Reading the Surface of a Ribosomal Protein Through an Antibody Fv

The part of bacterial large ribosomal subunit protein bL17 covered by this binder is mostly helical and densely charged. Acidic side chains lie close to basic ones, with only small nonpolar patches between them. The binder is an antibody Fv, whose heavy and light chains share this surface. Both chains are numbered sequentially.

Target sequence: MRHRKAGRKFGRRTNPRKNLFRNLAVSLILHERMTTTLAKAKTIQPIVERLVTLAREDTDHHRRLAWAQLGDQRAVAKLFDVIAPRFVGQPGGYTRIYRIGQRRGDGAPLALIEFVA

Starting design: VH: DVQLQESGPSLVKPSQTLSLTCSVTGDSVKSYDWSWIRKFPGNRLEYMGFVNRRGSATYNPSLKSRISITRDTSKNQYYLDLNSVTTEDTATYYCANFLGVYWGQGTLVTVSA VL: DIVLTQSPATLSVTPGNSVSLSCRASQSVSKSLHWYQQKSHESPRLLIKYVSQRVSGIPSRFSGSGSGTDFTLSINSVETEDFGMYFCQQFFDMTPTFGGGTKLEIK

Predicted complex (target, then binder):
């Protein structure tokens, strides 16, 4: 019986949902727009907007925090050097979600999420 | 208002280093990402690179082996150094902020023997 | 590198006529595209930011459109002060690039 290892492996397993949203946030930062389900777009929007707010002040500490969230050096570099400078003086509202229909098969609502500039 | 002014030599000999200064007034050099751009004879623009708000630079890959962009926050200036110049580096050099809102007047640099 | 191809290279126009200038990117740049005007002996001037956002002080005869890879600058009823060079620039990635420019000249 594999009883004693199951508990510890559960406690140390990466949360697949957190990896999904990390990957979606990286994709949005690198491509600046993407199509996904409405639920996923609404979940990643506050994550990405907090990252833009973090990147408005460029310090080593803030880059380490963004790295912890994104795990992608190209995304961190683009966030700080390219995206955040666009929003100087703007305290929020960096992205917008548009509803664009339903996914074939299960009917999940689809959305476009993009940076507003 | 933010104002930019380029300064440096107008004539440089081949194989020497071209060094230009951009003086910033009206705001701190820490407030923006800052660029160097040049215009060749024949009206072609080339983006040379930028220095970010931390003072770290990113360069056009075609220039990476011979370009340096730096800044001095105490003088409120940032700089271009372009090593080993040739006549192909003859251009009007501009400083500008990264988003292209503020530009210097430009300075013509001629590279000739 | 993202290559921006502007066409035509030269556009001759009589004042009062309207024109459209093209900029095509070698890959998508989303909305991260600017238009500049440069007159003789002057620095570039930002006209349109983020494809379609006219900068404060720019006359309403200038407008921009497009997305992704294909972009257009339109000038309604060209005035004599509009002659000069026009450049598109992308800043989608860490290595911004300019288009080759379009010279707008009097016919």
């Amino acid at each position: 019986m594999r009883h004693r290892k199951a508990g510890r492996k559960f406690g140390r397993r990466t949360n697949p949902r957190k990896n999904l949203f990390r990957n979606l946030a990286v994709s949005l930062i690198l491509h600046e727009r993407m199509t996904t389900t409405l639920a996923k777009a609404k979940t990643i929007q506050p994550i990405v907007e907090r990252l833009v707010t973090l990147a408005r002040e460029d310090t080593d500490h803030h880059r380490r925090l963004a790295w912890a969230q994104l795990g992608d050096q190209r995304a961190v570099a683009k966030l700080f050097d390219v995206i955040a400078p666009r929003f100087v003086g703007q305290p929020g509202g960096y992205t917008r979600i548009y509803r664009i229909g339903q996914r074939r098969g299960d009917g999940a609502p689809l959305a476009l999420i993009e940076f507003v500039a | 208002d933010v104002q930019l002014q380029e300064s440096g030599p107008s004539l440089v000999k081949p194989s020497q280093t071209l060094s230009l200064t951009c003086s910033v007034t009206g705001d701190s050099v820490k407030s923006y990402d800052w660029s160097w751009i040049r215009k060749f004879p024949g009206n072609r623009l080339e983006y040379m690179g930028f220095v970010n708000r931390r003072g770290s630079a990113t360069y056009n890959p075609s220039l990476k082996s011979r370009i340096s962009i730096t800044r001095d926050t105490s003088k409120n200036q940032y700089y271009l150094d372009l090593n080993s110049v040739t006549t192909e580096d003859t251009a009007t050099y501009y400083c500008a902020n990264f988003l292209g809102v503020y530009w210097g007047q430009g300075t013509l640099v001629t590279v000739s023997a | 590198d993202i290559v921006l191809t502007q066409s035509p290279a030269t556009l001759s126009v009589t004042p009062g006529n309207s024109v459209s200038l093209s900029c095509r990117a070698s890959q998508s740049v989303s909305k991260s595209l600017h238009w500049y005007q440069q007159k003789s002996h002057e620095s570039p001037r930002l006209l349109i930011k983020y494809v379609s956002q006219r900068v404060s002080g720019i006359p309403s005869r200038f407008s921009g459109s497009g997305s992704g890879t294909d972009f257009t600058l339109s000038i309604n009823s060209v005035e004599t002060e509009d002659f000069g060079m026009y450049f598109c620039q992308q800043f989608f990635d860490m290595t911004p690039t300019f288009g080759g420019g379009t010279k707008l000249e009097i016919k």

Every structure and every binding effect described here was computed, not measured in a laboratory. Binder residues are labeled heavy or light below; all other residues named belong to the target.

In the starting design, the heavy chain covered the acidic side of the site. Heavy Arg54 in CDR-H2 formed salt bridges with Asp58 and Asp60, while heavy Arg53 hydrogen-bonded to the backbone of Ala55, Arg56 and Phe80. Heavy Asn52 hydrogen-bonded to Asp81, and heavy Phe50 packed against that same residue. Heavy Asp33 in CDR-H1 also lay near Asp81, like charge facing like. The light chain placed Lys31 against Glu114, Ser32 within hydrogen-bonding reach of Glu32 and Arg86, Tyr50 over Arg86 and Ala117, Phe92 against His31 and Glu32, and Met94 against Ala77 and Asp81.

Trial 1 combined heavy L99Q in CDR-H3 with light S30A in CDR-L1. Status of heavy L99Q/light S30A: predicted affinity improved over the starting design, and the pair was carried forward. Heavy Leu99 had packed on Arg86, whereas heavy Gln99 hydrogen-bonded to the backbone of Pro85. Light residue 30 made only slight contact with His31, Glu32 and Arg33 before and after. The new polar contact may have helped, but the trial could not divide the gain between the two replacements.

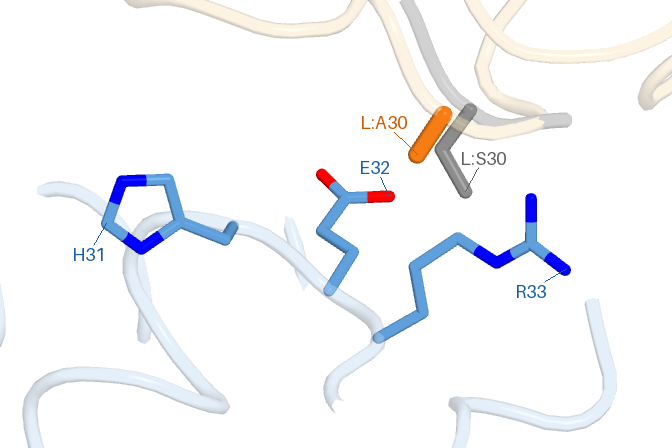
Light S30A near target residues His31, Glu32 and Arg33, with the old side chain in gray, the new one in orange and the target in blue. Here and below, any dashes link polar atoms that lie close in one sampled model; the text goes by what most predictions agree on, which may be fewer bonds.

Trial 2 made the replacement heavy R54Y in CDR-H2. Following heavy R54Y, the complex with the target was predicted to be far less stable, and the working design stood. Heavy Arg54 had packed on Asp58 and Arg63 and bridged Asp58 and Asp60; for heavy Tyr54 the modelling gave no placement that could be trusted. A likely reason is that tyrosine has no positive charge to offer the two aspartates.

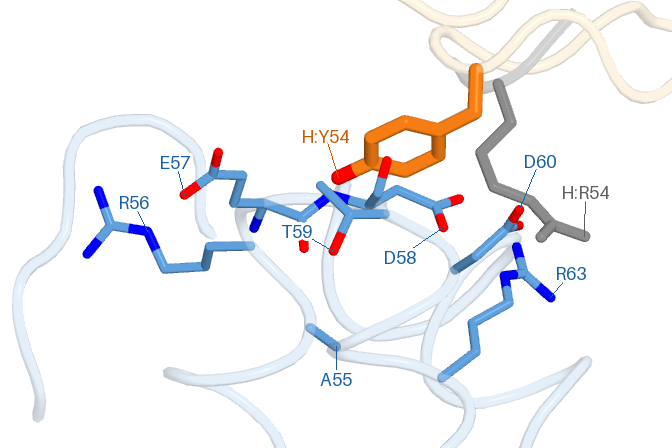
Heavy R54Y laid onto the earlier design's pose, near target residues Asp58, Asp60 and Arg63.

Trial 3 turned to the same position with heavy R54E. Annotation for heavy R54E: strongly affinity-reducing, by prediction, so the working design was unchanged. Again no reliable pose emerged, and the contacts of the new side chain cannot be described. The replacement reversed the charge, which would be expected to turn attraction toward Asp58 and Asp60 into repulsion.

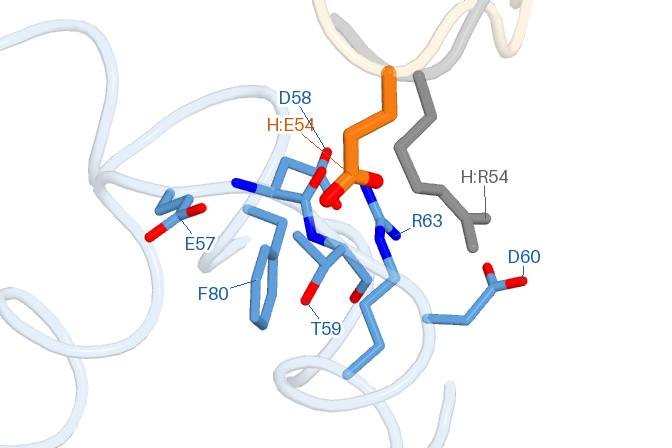
Heavy R54E laid onto the earlier design's pose, near target residues Asp58, Asp60 and Arg63.

Trial 4 made the replacement heavy D33N in CDR-H1. Status of heavy D33N: predicted affinity improved over the working design, and heavy Asn33 was carried forward. Heavy Asp33 had sat close to Asp81, two negative charges together. Heavy Asn33 was neutral, and its side chain hydrogen-bonded to the backbone of Asp81. Relief of the charge repulsion probably contributed to the gain.

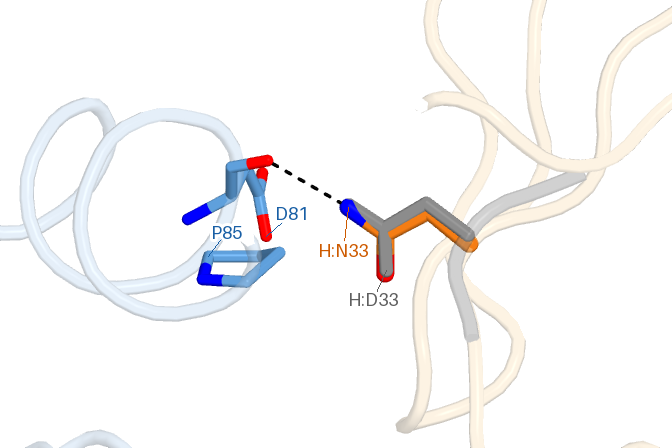
Heavy D33N near target residues Asp81 and Pro85.

Trial 5 moved to CDR-L3 with light F92D. Following light F92D, the complex with the target was predicted to be far less stable, and the replacement was dropped. Light Phe92 had packed on His31 and Glu32, with its backbone hydrogen-bonded to Lys78. Light Asp92 kept that backbone bond and added a salt bridge to Lys78, but it lost the packing and brought a negative charge close to Glu32. Nearby, a hydrogen bond to Arg86 passed from light Ser32 to light Tyr50. The new salt bridge apparently did not repay the lost nonpolar contact and the added repulsion.

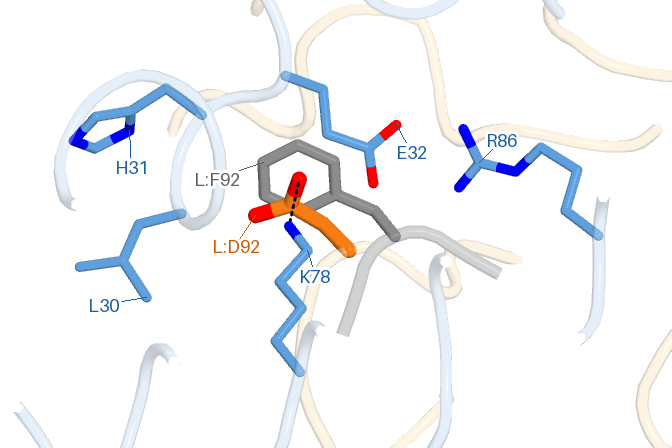
Light F92D near target residues His31, Glu32 and Lys78.

Trial 6 joined heavy R53K in CDR-H2 to light A30L in CDR-L1. Annotation for heavy R53K/light A30L: affinity-reducing, by prediction, and neither replacement was kept. Heavy Lys53 still packed on Asp58 but lost the hydrogen bonds that heavy Arg53 had made to the backbone of Ala55, Arg56 and Phe80. Light Leu30 packed on Glu32 as well as Arg33. Elsewhere, the salt bridges from heavy Arg54 to Asp58 and from light Lys31 to Glu114 disappeared. Loss of the arginine's hydrogen bonds is a plausible cause, though the paired replacement leaves this unproven.

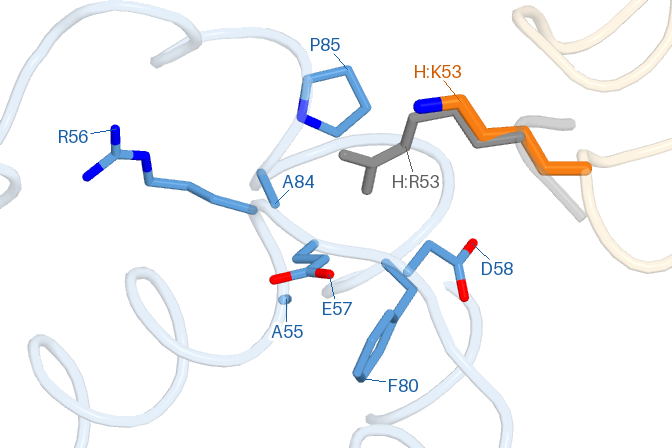
Heavy R53K near target residues Ala55, Arg56, Asp58 and Phe80.

Trial 7 made the replacement light M94L in CDR-L3. Status of light M94L: predicted affinity was about the same as that of the working design, which was retained. Light Met94 had packed on Ala77 and Asp81; light Leu94 did likewise and also reached Val82. One nonpolar side chain had replaced another, which fits the small effect.

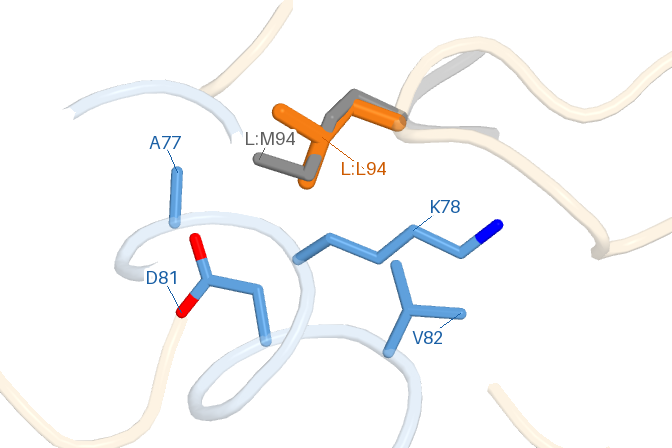
Light M94L near target residues Ala77, Asp81 and Val82.

Trial 8 made the replacement light F91L, also in CDR-L3. Following light F91L, the complex with the target was predicted to be more stable, and light Leu91 joined the working design. The backbone at this position hydrogen-bonded to Arg86 both before and after. The listed contacts therefore do not explain the gain.

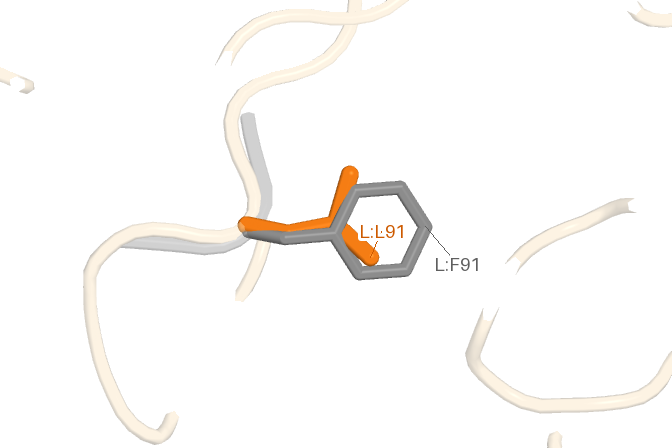
Light F91L, with no target residue close enough to be drawn.

Trial 9 paired heavy R54F with light S32G. Annotation for heavy R54F/light S32G: strongly affinity-reducing, by prediction, and the working design stood. Before the change, heavy Arg54 bridged Asp60 and packed on Asp58 and Arg63, while light Ser32 hydrogen-bonded to Glu32 and Arg86. Neither new residue could be placed with confidence. Phenylalanine lacks arginine's charge and glycine lacks serine's hydroxyl, so either replacement could have contributed.

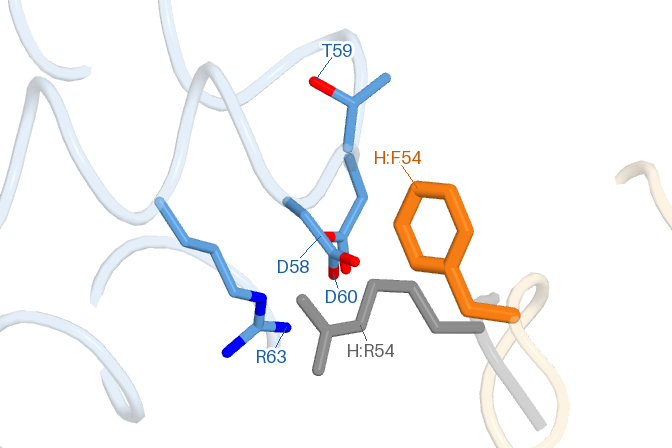
Heavy R54F laid onto the earlier design's pose, near target residues Asp58, Asp60 and Arg63.

Trial 10 combined heavy Q99L, which restored the original leucine, with light M94L. Status of heavy Q99L/light M94L: predicted affinity was about equal to that of the working design, which was retained. Heavy Gln99 by then made only slight contact with Val82, Pro85 and Arg86, and heavy Leu99 merely grazed Pro85. Light Leu94 again reached Val82, while light Ser32 lost its hydrogen bond to Glu32. The weak contacts at heavy 99 suggest that this position had little influence here.

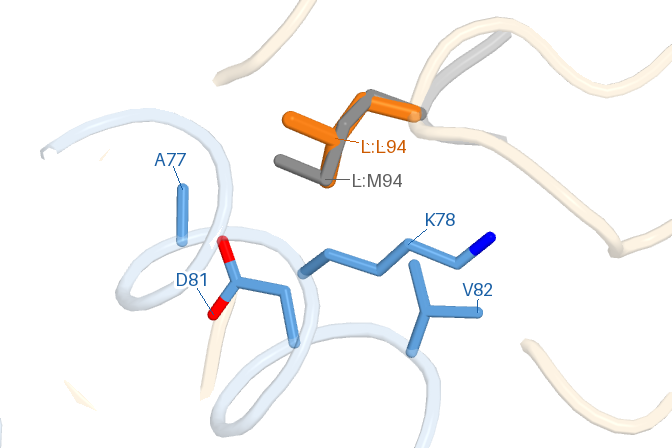
Light M94L, from the pair with heavy Q99L, near target residues Ala77, Asp81 and Val82.

Trial 11 joined heavy R54N to light F92L. Following heavy R54N/light F92L, the complex with the target was predicted to be far less stable, and both replacements were set aside. Heavy Asn54 only brushed Arg63, without the salt bridge to Asp60. Light Leu92 kept the packing on His31 and Glu32 and the backbone bond to Lys78. The contacts point toward the lost arginine charge, although this trial alone could not settle the matter.

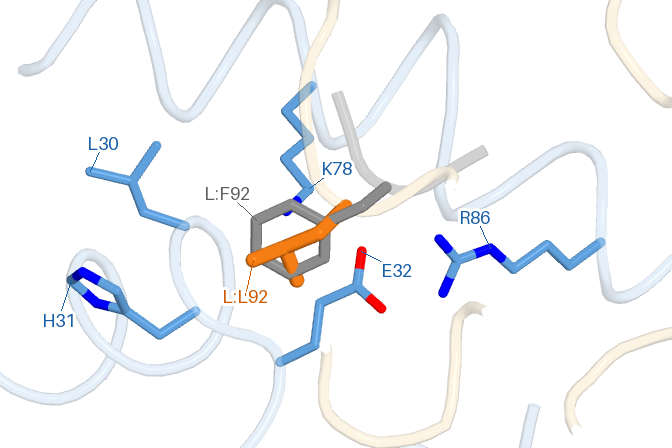
Light F92L, from the pair with heavy R54N, near target residues His31, Glu32 and Lys78.

Trial 12 made the replacement heavy N52W in CDR-H2. Annotation for heavy N52W: strongly affinity-reducing, by prediction, and heavy Asn52 remained. That asparagine had hydrogen-bonded to Asp81 and packed against it; heavy Trp52 had no dependable pose. Tryptophan is far larger, and its bulk may not have suited the space.

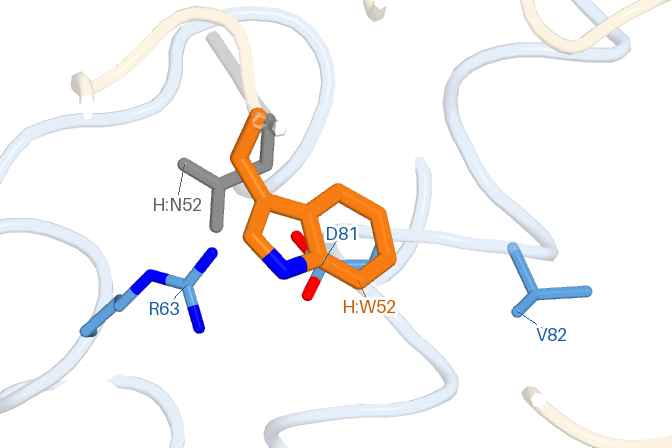
Heavy N52W laid onto the earlier design's pose, near target residues Arg63, Asp81 and Val82.

Trial 13 tested heavy R54E again, now beside heavy Asn33 and light Leu91. Status of heavy R54E: predicted affinity diminished versus the working design, which stood, though the loss was smaller than in trial 3. This time the side chain could be placed. Heavy Glu54 formed a salt bridge with Arg63 and packed on it, but lay close to the like charges of Asp58 and Asp60. Repulsion from that pair probably outweighed the new bridge.

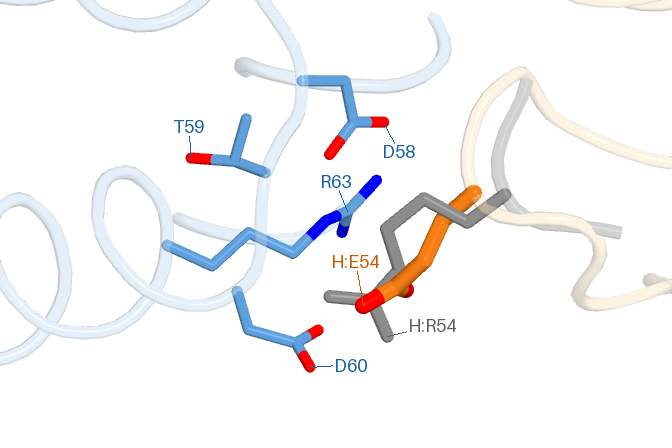
Heavy R54E near target residues Asp58, Asp60 and Arg63.

Trial 14 repeated light M94L in the updated working design. Following light M94L, the complex with the target was predicted to be about equally stable, and light Met94 stayed. Light Leu94 once more packed on Ala77, Asp81 and Val82, and light Gln53 gained a hydrogen bond to the backbone of Ala117. As before, the exchange preserved nonpolar character.

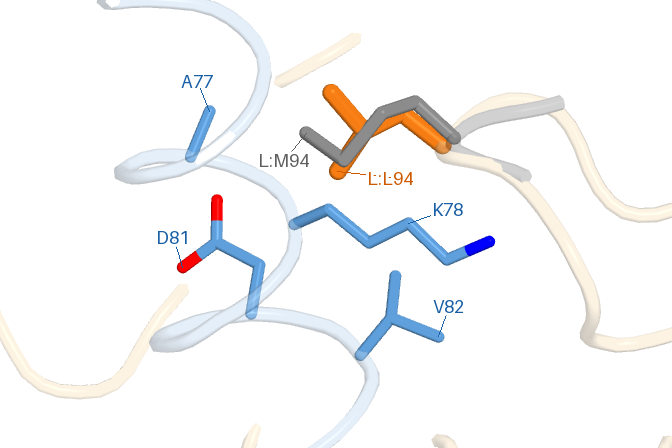
Light M94L in the updated design, near target residues Ala77, Asp81 and Val82.

Trial 15 made the replacement light F92L by itself. Annotation for light F92L: roughly affinity-neutral, by prediction, so the working design was unchanged. Light Leu92 retained the packing on His31 and Glu32 and the backbone bond to Lys78. Leucine seems to have supplied enough nonpolar surface without an aromatic ring. The result also strengthens the case that heavy R54N caused most of the loss in trial 11.

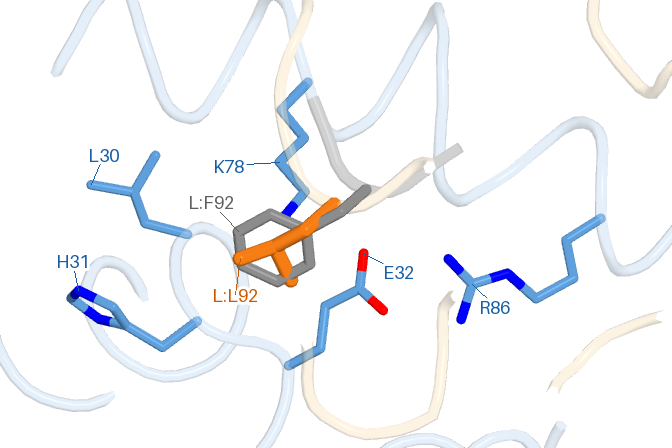
Light F92L as a single replacement, near target residues His31, Glu32 and Lys78.

Trial 16 combined heavy N33V with light M94Q. Status of heavy N33V/light M94Q: predicted affinity was about equal to that of the working design, which was retained. Heavy Val33 lost the hydrogen bond to the backbone of Asp81 and only grazed Asp81 and Pro85. Light Gln94 kept its packing on Ala77 and hydrogen-bonded to Asp81, and light Gln53 gained a bond to the backbone of Ala117. These new polar contacts may have offset the lost one.

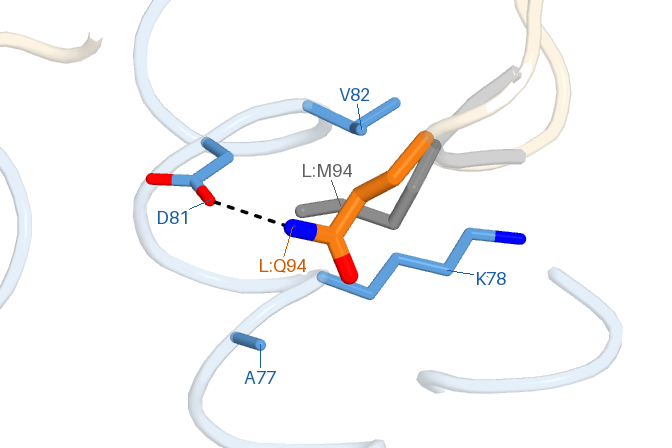
Light M94Q, from the pair with heavy N33V, near target residues Ala77 and Asp81.

Trial 17 made the replacement light Q53L in CDR-L2. Following light Q53L, the complex with the target was predicted to be about equally stable, and light Gln53 was kept. The glutamine had touched Val116 and Ala117 only lightly, and the leucine held no lasting contact. So slight a contact probably had little to lose.

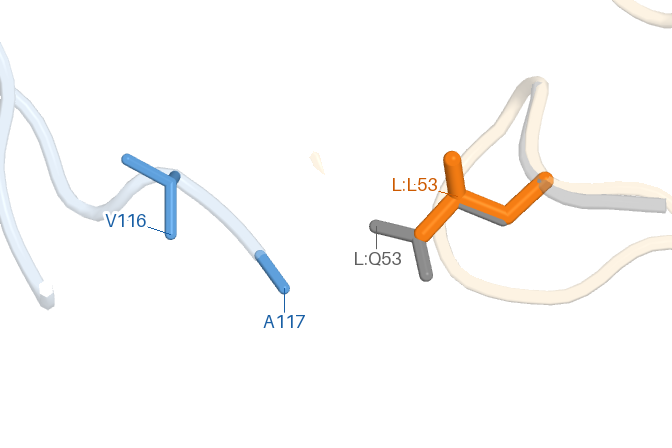
Light Q53L near target residues Val116 and Ala117.

The best design overall was the one that emerged from trial 8, carrying heavy D33N/L99Q and light S30A/F91L. Its predicted affinity was far better than that of the starting design.

Best design: VH: DVQLQESGPSLVKPSQTLSLTCSVTGDSVKSYNWSWIRKFPGNRLEYMGFVNRRGSATYNPSLKSRISITRDTSKNQYYLDLNSVTTEDTATYYCANFQGVYWGQGTLVTVSA VL: DIVLTQSPATLSVTPGNSVSLSCRASQSVAKSLHWYQQKSHESPRLLIKYVSQRVSGIPSRFSGSGSGTDFTLSINSVETEDFGMYFCQQLFDMTPTFGGGTKLEIK

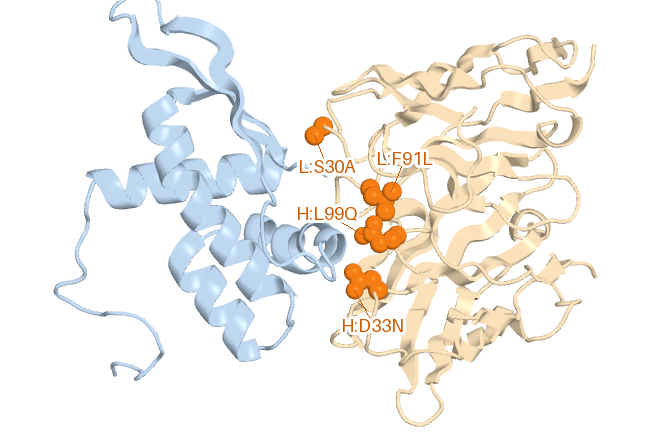
The whole final complex, with the target in pale blue, the binder in pale orange and the side chains that differ from the start as orange spheres.

What this target wants, so far as the predictions show, is first a positive charge at heavy 54, facing Asp58 and Asp60. Tyrosine and glutamate there were each predicted to weaken binding, and phenylalanine and asparagine did so in paired trials. Heavy 53 appears to favor arginine, which reaches several backbone groups, but the evidence against lysine is clouded by its partner. Heavy 52 favors a modest polar side chain beside Asp81 over a bulky tryptophan. Heavy 33 should avoid negative charge near Asp81; asparagine served well, and valine was tolerated alongside light M94Q.

On the light chain, position 92 calls for a nonpolar side chain against His31 and Glu32, either phenylalanine or leucine, and not aspartate. Position 94 accepts methionine or leucine, and perhaps glutamine. Leucine is favored at 91 for reasons the contacts do not reveal. Light 53 and heavy 99 seem permissive, and the separate value of light Ala30 remains unknown. The predictions thus favor matching the acidic patch with positive charge, keeping negative charge away from it, and preserving nonpolar contact at light 92.